# Reading a nanobody's interface with an arsenate reductase family protein

The target is an arsenate reductase family protein from Halarcobacter, or possibly one domain of it.

Target sequence: MFYVKKSVTFYEKPGCAGNKKQKEVLSANGVDFEVKSMLSTNWDIKTLNSFFQDLSKEQIVNQFAPKIKSGEINIKKLTKEQLVELMIKEPLLIKRPLIQVNDIKICGFDIPKLNKALNLEIDTKKEIGTCQSSDSCTSV

The binder is a 116-residue nanobody, numbered sequentially along the chain.

Starting sequence: EVQLVESGGGLVQAGGSLRLSCAASGSLSGLVAIGWYRQAPGKQRVVVASIVDSGSLYYSNSVKGRFTISRDNAKNTVYLQMNSLKPEDTAVYYCWLLLSGNVHYWGQGTQVTVSS

In silico complex, binder last:
């Protein structure tokens, strides 16, 4: 039996304004969750791939990561597998947040998936906390 | 223990207004969010409006612009001002709060009925 209790983990970049807004929306909708740092989590390929099911490399990458913006890393020249291998060494490359609800693993603040997993009615037409720059984010 | 007591429900014609009140008593240490849910006949209980511990306000899309949540810190009371009411707002409205550790408290509920 079960479906009554949901265990929720929110993997963030500490200090990210977008992640702060996303956590506030979850709290406002009655969700209590554990917060972990993506930067201090010991990721492995199997675990990351479980968050990335059916997603393209463009959908799993943080396009605002410094090494992407500088051109040091060009995802067009990488397979998805190579990109995930880099993410283990460079967690800033991972699109944030990663959210786990019991056994359901979600990449990004995917409102339709969150609504389904948590039985919520968050507005799917509104973007929440979409700026993930390591610099600063305003007005987004 | 926390106790929540709602008041202000009733019958109103479409386009009318109601003000719901919820008095909270007991220890609110670790407050995460406080607000209002509603449950229409045959549907699940869903959030209407809430105030998170940071002070930020949240409204469901169906009530934005029509409902206003507010809190009186001195009386430990939360209010829901409901304007421009529609028949689809008909529901039992519950005061709710969430404390850290996934601890939820609910009031008994107050019926709001909006006639066409």
């Amino acid at each position: 039996m079960f479906y009554v209790k949901k265990s929720v983990t929110f993997y963030e970049k500490p200090g990210c304004a977008g992640n702060k807004k996303q956590k506030e929306v979850l709290s406002a909708n009655g969700v209590d969750f554990e917060v972990k740092s993506m930067l201090s989590t010991n990721w492995d390929i199997k675990t990351l791939n479980s968050f990335f099911q059916d997603l393209s490399k463009e959908q799993i990458v943080n396009q605002f990561a410094p090494k992407i913006k500088s051109g040091e890393i060009n995802i067009k020249k990488l397979t998805k597998e190579q990109l995930v291998e880099l993410m283990i060494k460079e967690p800033l490359l991972i699109k944030r947040p990663l959210i786990q609800v019991n056994d359901i693993k979600i990449c990004g603040f995917d409102i339709p998936k969150l609504n389904k997993a948590l039985n919520l009615e968050i507005d799917t037409k509104k973007e929440i906390g979409t700026c993930q720059s390591s610099d600063s984010c305003t007005s987004v | 223990e926390v106790q929540l007591v709602e008041s202000g429900g009733g019958l109103v014609q479409a386009g009318g207004s109601l003000r719901l009140s919820c008095a909270a008593s007991g220890s609110l240490s670790g407050l995460v969010a406080i607000g209002w849910y509603r449950q229409a006949p045959g549907k699940q209980r869903v959030v209407v409006a809430s105030i998170v511990d940071s002070g930020s306000l949240y409204y469901s899309n169906s009530v934005k612009g029509r409902f206003t949540i507010s809190r009186d810190n001195a009386k430990n009371t939360v209010y829901l001002q409901m304007n421009s009411l529609k028949p689809e707002d008909t529901a039992v409205y519950y005061c709710w709060l969430l404390l850290s550790g996934n601890v939820h408290y609910w009031g008994q509920g107050t019926q709001v009925t909006v006639s066409s």

The target's site centres on a helical stretch containing Glu24, Ser27, Ala28 and Asn29, followed by the loop residues Gly30, Val31 and Asp32. A second patch runs from Asn119 to Lys126.

However plausible they seem, all structures and binding effects here are computed, not measured. Each mutant is built on and compared with the reference, the best design so far. Mutations are always in the binder.

## 1. Ser50→Gly + Gly101→Arg

Ser50 in CDR2 hydrogen-bonds to the backbone of target Ala28 and rests against it. Gly101 in CDR3 bonds through its backbone to target Asp32. What is the call on this pair: keep, cut or indifferent?

Prediction: Cut; binding worsens sharply. The mutant cannot be placed reliably on the target. Losing the hydroxyl or the glycine's flexibility could be responsible.

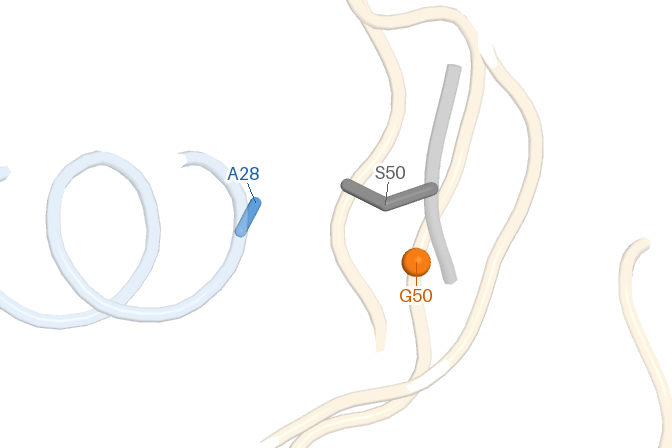
Ser50→Gly beside Ala28, with the old side chain gray, the new one orange and target residues blue. Here and below, any dashes link polar atoms that lie close in one sampled model; the text follows the consensus of the predictions, so the two can differ.

## 2. Ser54→Tyr + Trp96→His

Ser54 in CDR2 hydrogen-bonds to target Glu24, and Trp96 in CDR3 lies against target Gly30. Does this mutant hold the target more firmly than the reference does?

Prediction: No, far less firmly. No dependable binding arrangement emerges. Tyrosine may crowd the glutamate, or histidine may cover too little of the loop.

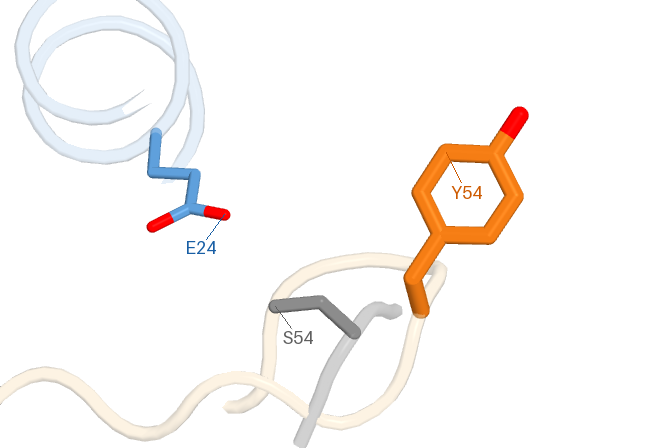
Ser54→Tyr beside target Glu24.

## 3. Asp53→Ser + Val103→Ile

Neither Asp53 in CDR2 nor Val103 in CDR3 touches the target consistently. Would you call this mutant a gain or a loss for binding?

Prediction: Seemingly a gain. The new residues also lack lasting contact, so contacts do not explain it. Removing a negative charge from the loop facing target Glu24 might help, but neither mutation is tested alone. Both enter the reference.

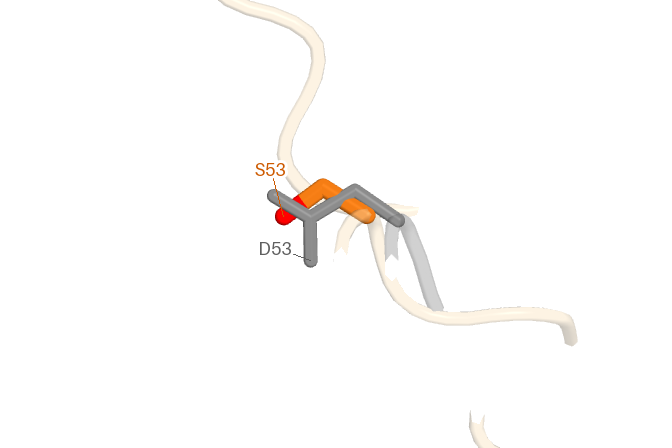
Asp53→Ser, with no target residue near enough to draw.

## 4. Leu98→Phe

Leu98 in CDR3 sits against target Gly30 and Asp32. Gain, loss or no change from phenylalanine?

Prediction: Gain. Phe98 keeps both contacts and also reaches target Ser27 and Val31, although binder Asn102 loses its backbone hydrogen bond to Asp32. The flat ring probably suits the exposed surface around the glycine, where helix turns into loop. Phe98 joins the reference.

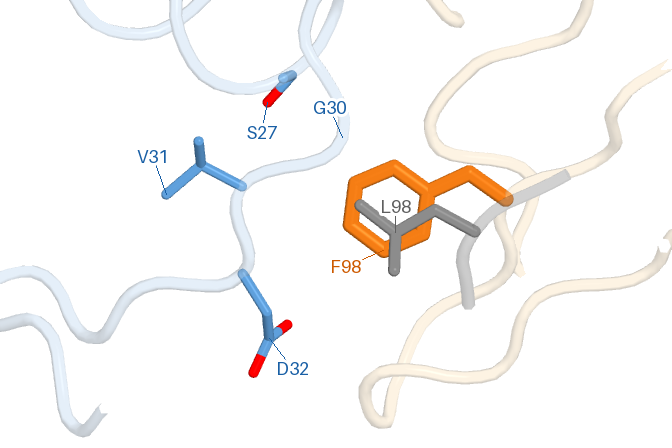
Leu98→Phe against target Ser27, Gly30, Val31 and Asp32.

## 5. Ser50→Gly + Phe98→Met

Ser50 bonds to the backbone of target Ala28, while Phe98 covers target Ser27 and Gly30 through Asp32. Keep, cut or indifferent?

Prediction: Cut; binding is much weaker. Met98 touches the same residues, but Gly50 has no stable partner, and binder Val32 and Val52 leave target Ser27. New framework contacts, including binder Asn61 bonding to target Asp123, apparently do not compensate. Either mutation could be at fault.

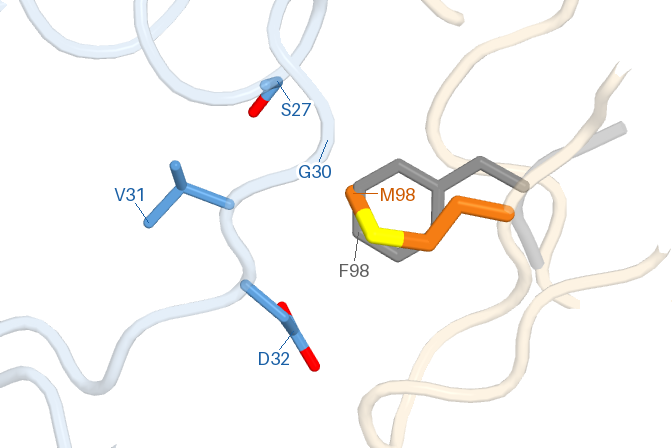
Phe98→Met against target Ser27, Gly30, Val31 and Asp32.

## 6. Ser50→Trp + Ser56→Lys

These CDR2 serines hydrogen-bond to the target's Ala28 backbone and Glu24, respectively. Is the target bound more firmly with both replaced?

Prediction: No, much less firmly. The complex's arrangement becomes uncertain. Lysine could in principle pair with glutamate, but tryptophan may be too large to fit against the helix; their effects cannot be separated.

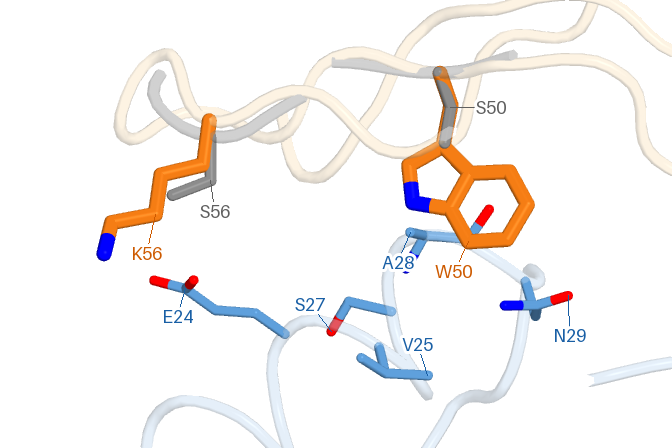
Ser50→Trp + Ser56→Lys laid onto the reference's pose, near target Glu24, Ser27, Ala28 and Asn29.

## 7. Ser56→Asn

Ser56 offers its hydroxyl to target Glu24. In your view, is an amide here a gain or a loss?

Prediction: Seemingly a loss. Asn56 still bonds to Glu24 and now leans on it, and binder Tyr58 gains bonds to target Lys21 and Glu24. However, binder Tyr37 loses its bond to the target's Asn29 backbone, and both valines leave Ser27. The larger side chain may shift how the nanobody sits.

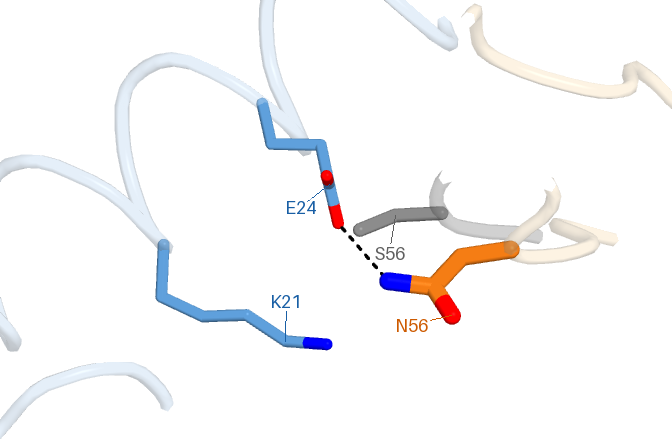
Ser56→Asn near target Lys21 and Glu24.

## 8. Ser54→Thr + Phe98→Val

Ser54 bonds to target Glu24, and Phe98 spans the target's helix-to-loop turn. Gain, loss or no change from two branched replacements?

Prediction: A large loss. The mutant finds no convincing position on the target. Valine probably covers less of the turn, and threonine's methyl group may misdirect its hydroxyl, but neither is isolated.

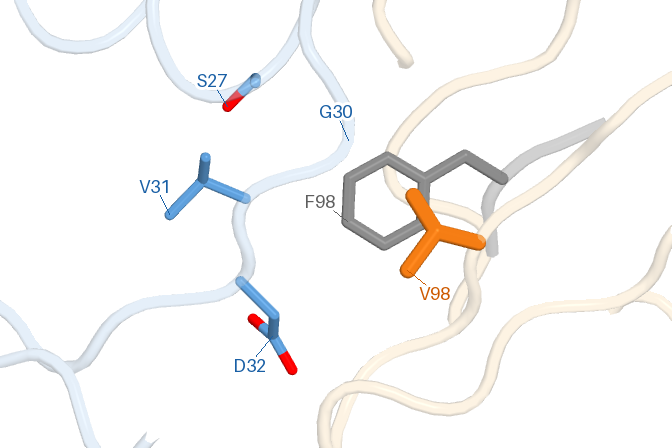
Phe98→Val near target Ser27, Gly30, Val31 and Asp32.

## 9. Ser54→Arg

Ser54's partner, target Glu24, is negatively charged. What is the call on arginine: keep, cut or indifferent?

Prediction: Cut; binding worsens greatly. Arg54 forms no lasting salt bridge or other contact, and binder Val52 slips off target Ser27. Opposite charge seems of little use when the side chain is too long for the spot.

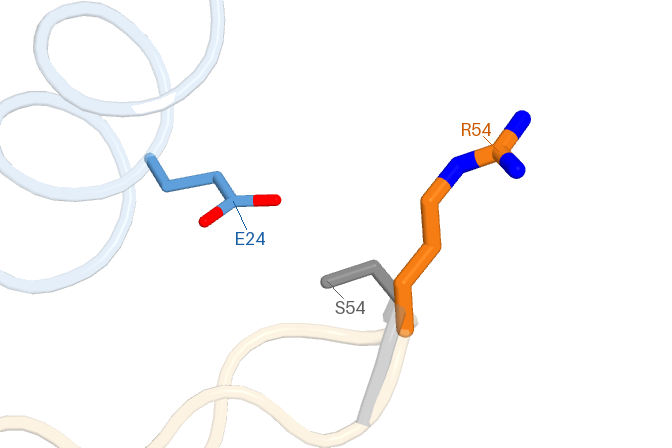
Ser54→Arg near target Glu24.

## 10. Ala33→Leu + Gly101→Thr

Ala33 in CDR1 only grazes target Ser27 and Ala28, and Gly101 now just brushes target Asp32. Do larger side chains give a firmer hold?

Prediction: No, a far weaker one. No trustworthy placement results. Leucine may push the helix away, or threonine may distort CDR3.

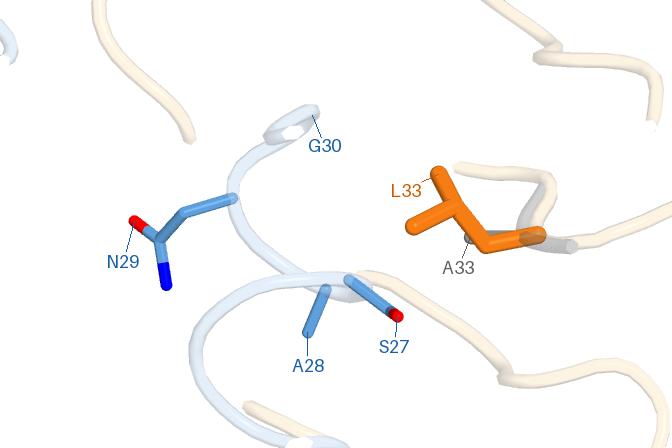
Ala33→Leu laid onto the reference's pose, near target Ser27, Ala28, Asn29 and Gly30.

## 11. Tyr58→Leu

Tyr58 in CDR2 lies against target Ala28 and Asn29. Would you expect a gain or a loss from leucine?

Prediction: Seemingly a heavy loss. Leu58 reaches only Ala28. Binder Tyr37 loses its bond to the Asn29 backbone, and Phe98 leaves target Ser27. The broad ring likely steadies the helix end for those other contacts.

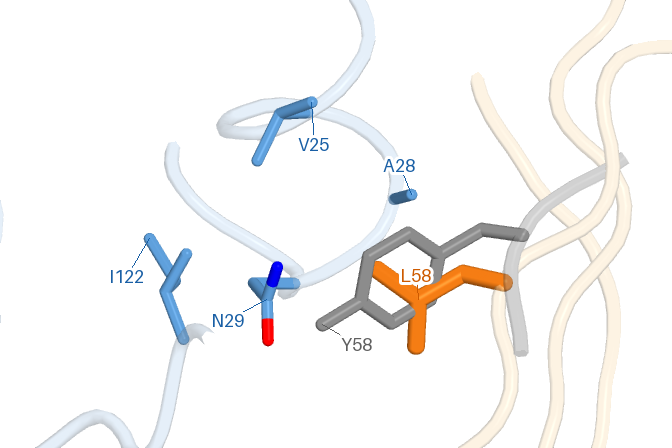
Tyr58→Leu near target Val25, Ala28, Asn29 and Ile122.

## 12. Phe98→Lys

Among the target residues under Phe98 is the acidic Asp32. Gain, loss or no change from lysine?

Prediction: A large loss. Lys98 does form a salt bridge with Asp32, and hydrogen-bonds to target Ser27 and the Val31 backbone. But both binder valines leave Ser27, and binder Ser56 lets go of target Glu24. Polar bonds, which compete with water, seem a poor trade for the ring's packing.

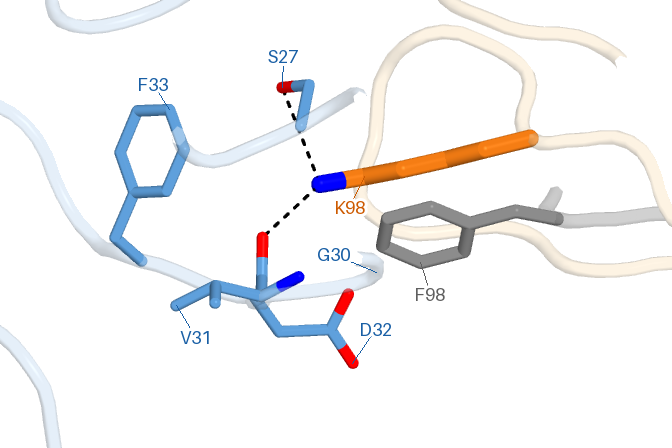
Phe98→Lys near target Ser27, Gly30, Val31 and Asp32.

## 13. Phe98→Trp

Phe98 rests on target Ser27, Gly30, Val31 and Asp32. Keep, cut or indifferent for a larger ring?

Prediction: Cut; binding falls steeply. Trp98 touches the same residues, and binder Lys64 gains a salt bridge with target Asp123. Yet binder Val32 leaves Ser27, and Tyr37 loses its bond to the target's Asn29 backbone. The extra bulk may tilt the binder.

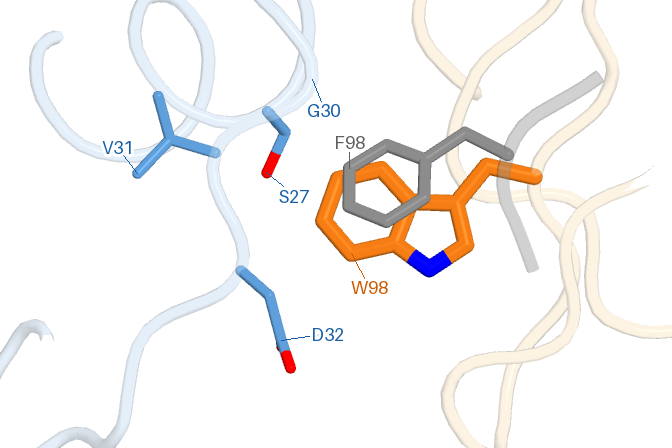
Phe98→Trp against target Ser27, Gly30, Val31 and Asp32.

## 14. Ser56→Ala

Ser56 shares target Glu24 with Ser54, each hydrogen-bonding to it. Is the target held more firmly with alanine at 56?

Prediction: No, about as firmly. Ala56 hardly reaches Glu24, and Phe98 loses touch with target Ser27. This hydrogen bond appears dispensable; given the asparagine result, small size may matter more. The reference keeps serine.

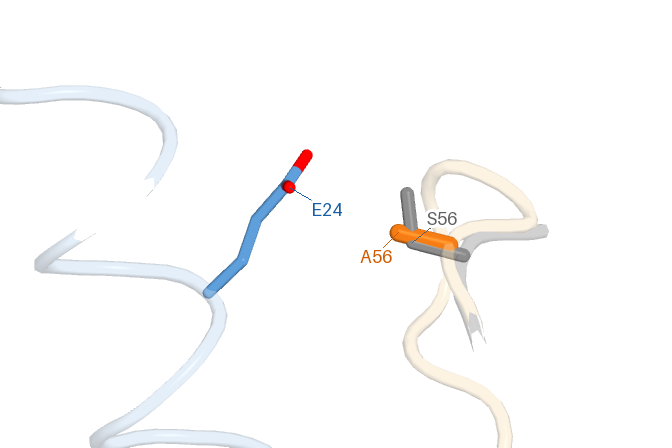
Ser56→Ala beside target Glu24.

## 15. Ala33→Gln

Ala33 sits at the very edge of contact with target Ser27 and Ala28. Would you judge glutamine a gain or a loss?

Prediction: Seemingly a severe loss. The mutant has no well-defined binding position. This mutation acts alone and, consistent with the leucine mutant, suggests there is little room beside the helix.

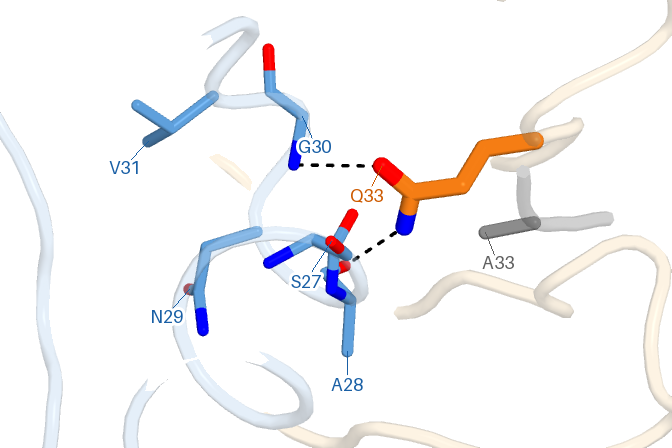
Ala33→Gln laid onto the reference's pose, near target Ser27 through Val31.

## 16. Ser54→Gly

Ser54 reaches target Glu24 with its short hydroxyl side chain. Gain, loss or no change from removing it?

Prediction: A large loss. Gly54 makes no consistent contact, and binder Val52 again leaves target Ser27. Both glycine and arginine lose the Glu24 bond, which suggests that it anchors CDR2, though glycine may also loosen the loop.

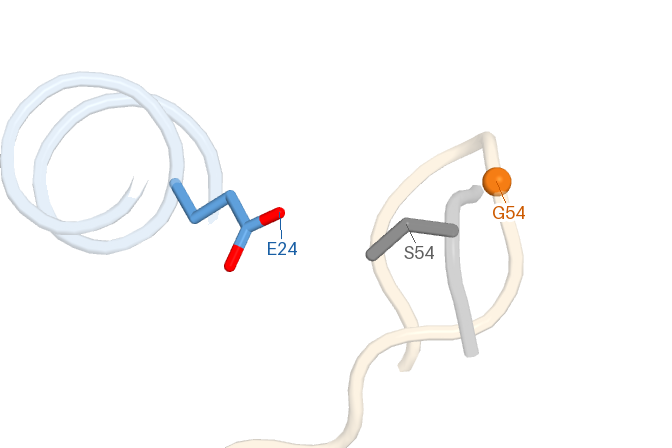
Ser54→Gly near target Glu24.

## What does this target want from a binder?

The best design is mutant 4, carrying Asp53→Ser + Leu98→Phe + Val103→Ile. It is predicted to bind far better than the starting nanobody, with a confidently modelled interface.

Final sequence: EVQLVESGGGLVQAGGSLRLSCAASGSLSGLVAIGWYRQAPGKQRVVVASIVSSGSLYYSNSVKGRFTISRDNAKNTVYLQMNSLKPEDTAVYYCWLFLSGNIHYWGQGTQVTVSS

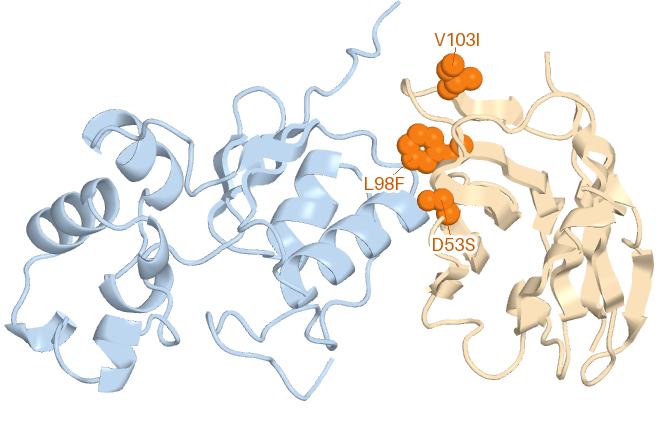
The final complex, with the target pale blue, the binder pale orange and side chains that differ from the start as orange spheres.

The predictions favor close packing over the target's helix end and the loop after it. Binder position 98 does best with phenylalanine, ahead of leucine, tryptophan and lysine. Position 58 prefers tyrosine to leucine against target Ala28 and Asn29. Position 54 favors serine bonded to target Glu24, position 56 accepts serine or alanine, and position 33 appears to need a small residue.

Binder Ser50 and Trp96 look worth keeping, though they are only changed in pairs, and the benefit of Ser53 and Ile103 is likewise known only jointly. Binder Val32 and Val52 on target Ser27, and Tyr37 on the target's Asn29 backbone, are contacts that weaker mutants often lose.

The predictions argue against adding bulk beside the helix, and against placing long positive side chains at 54 or 98 simply because an acidic residue is near. In these models, a new hydrogen bond or salt bridge does not make up for a disturbed central fit.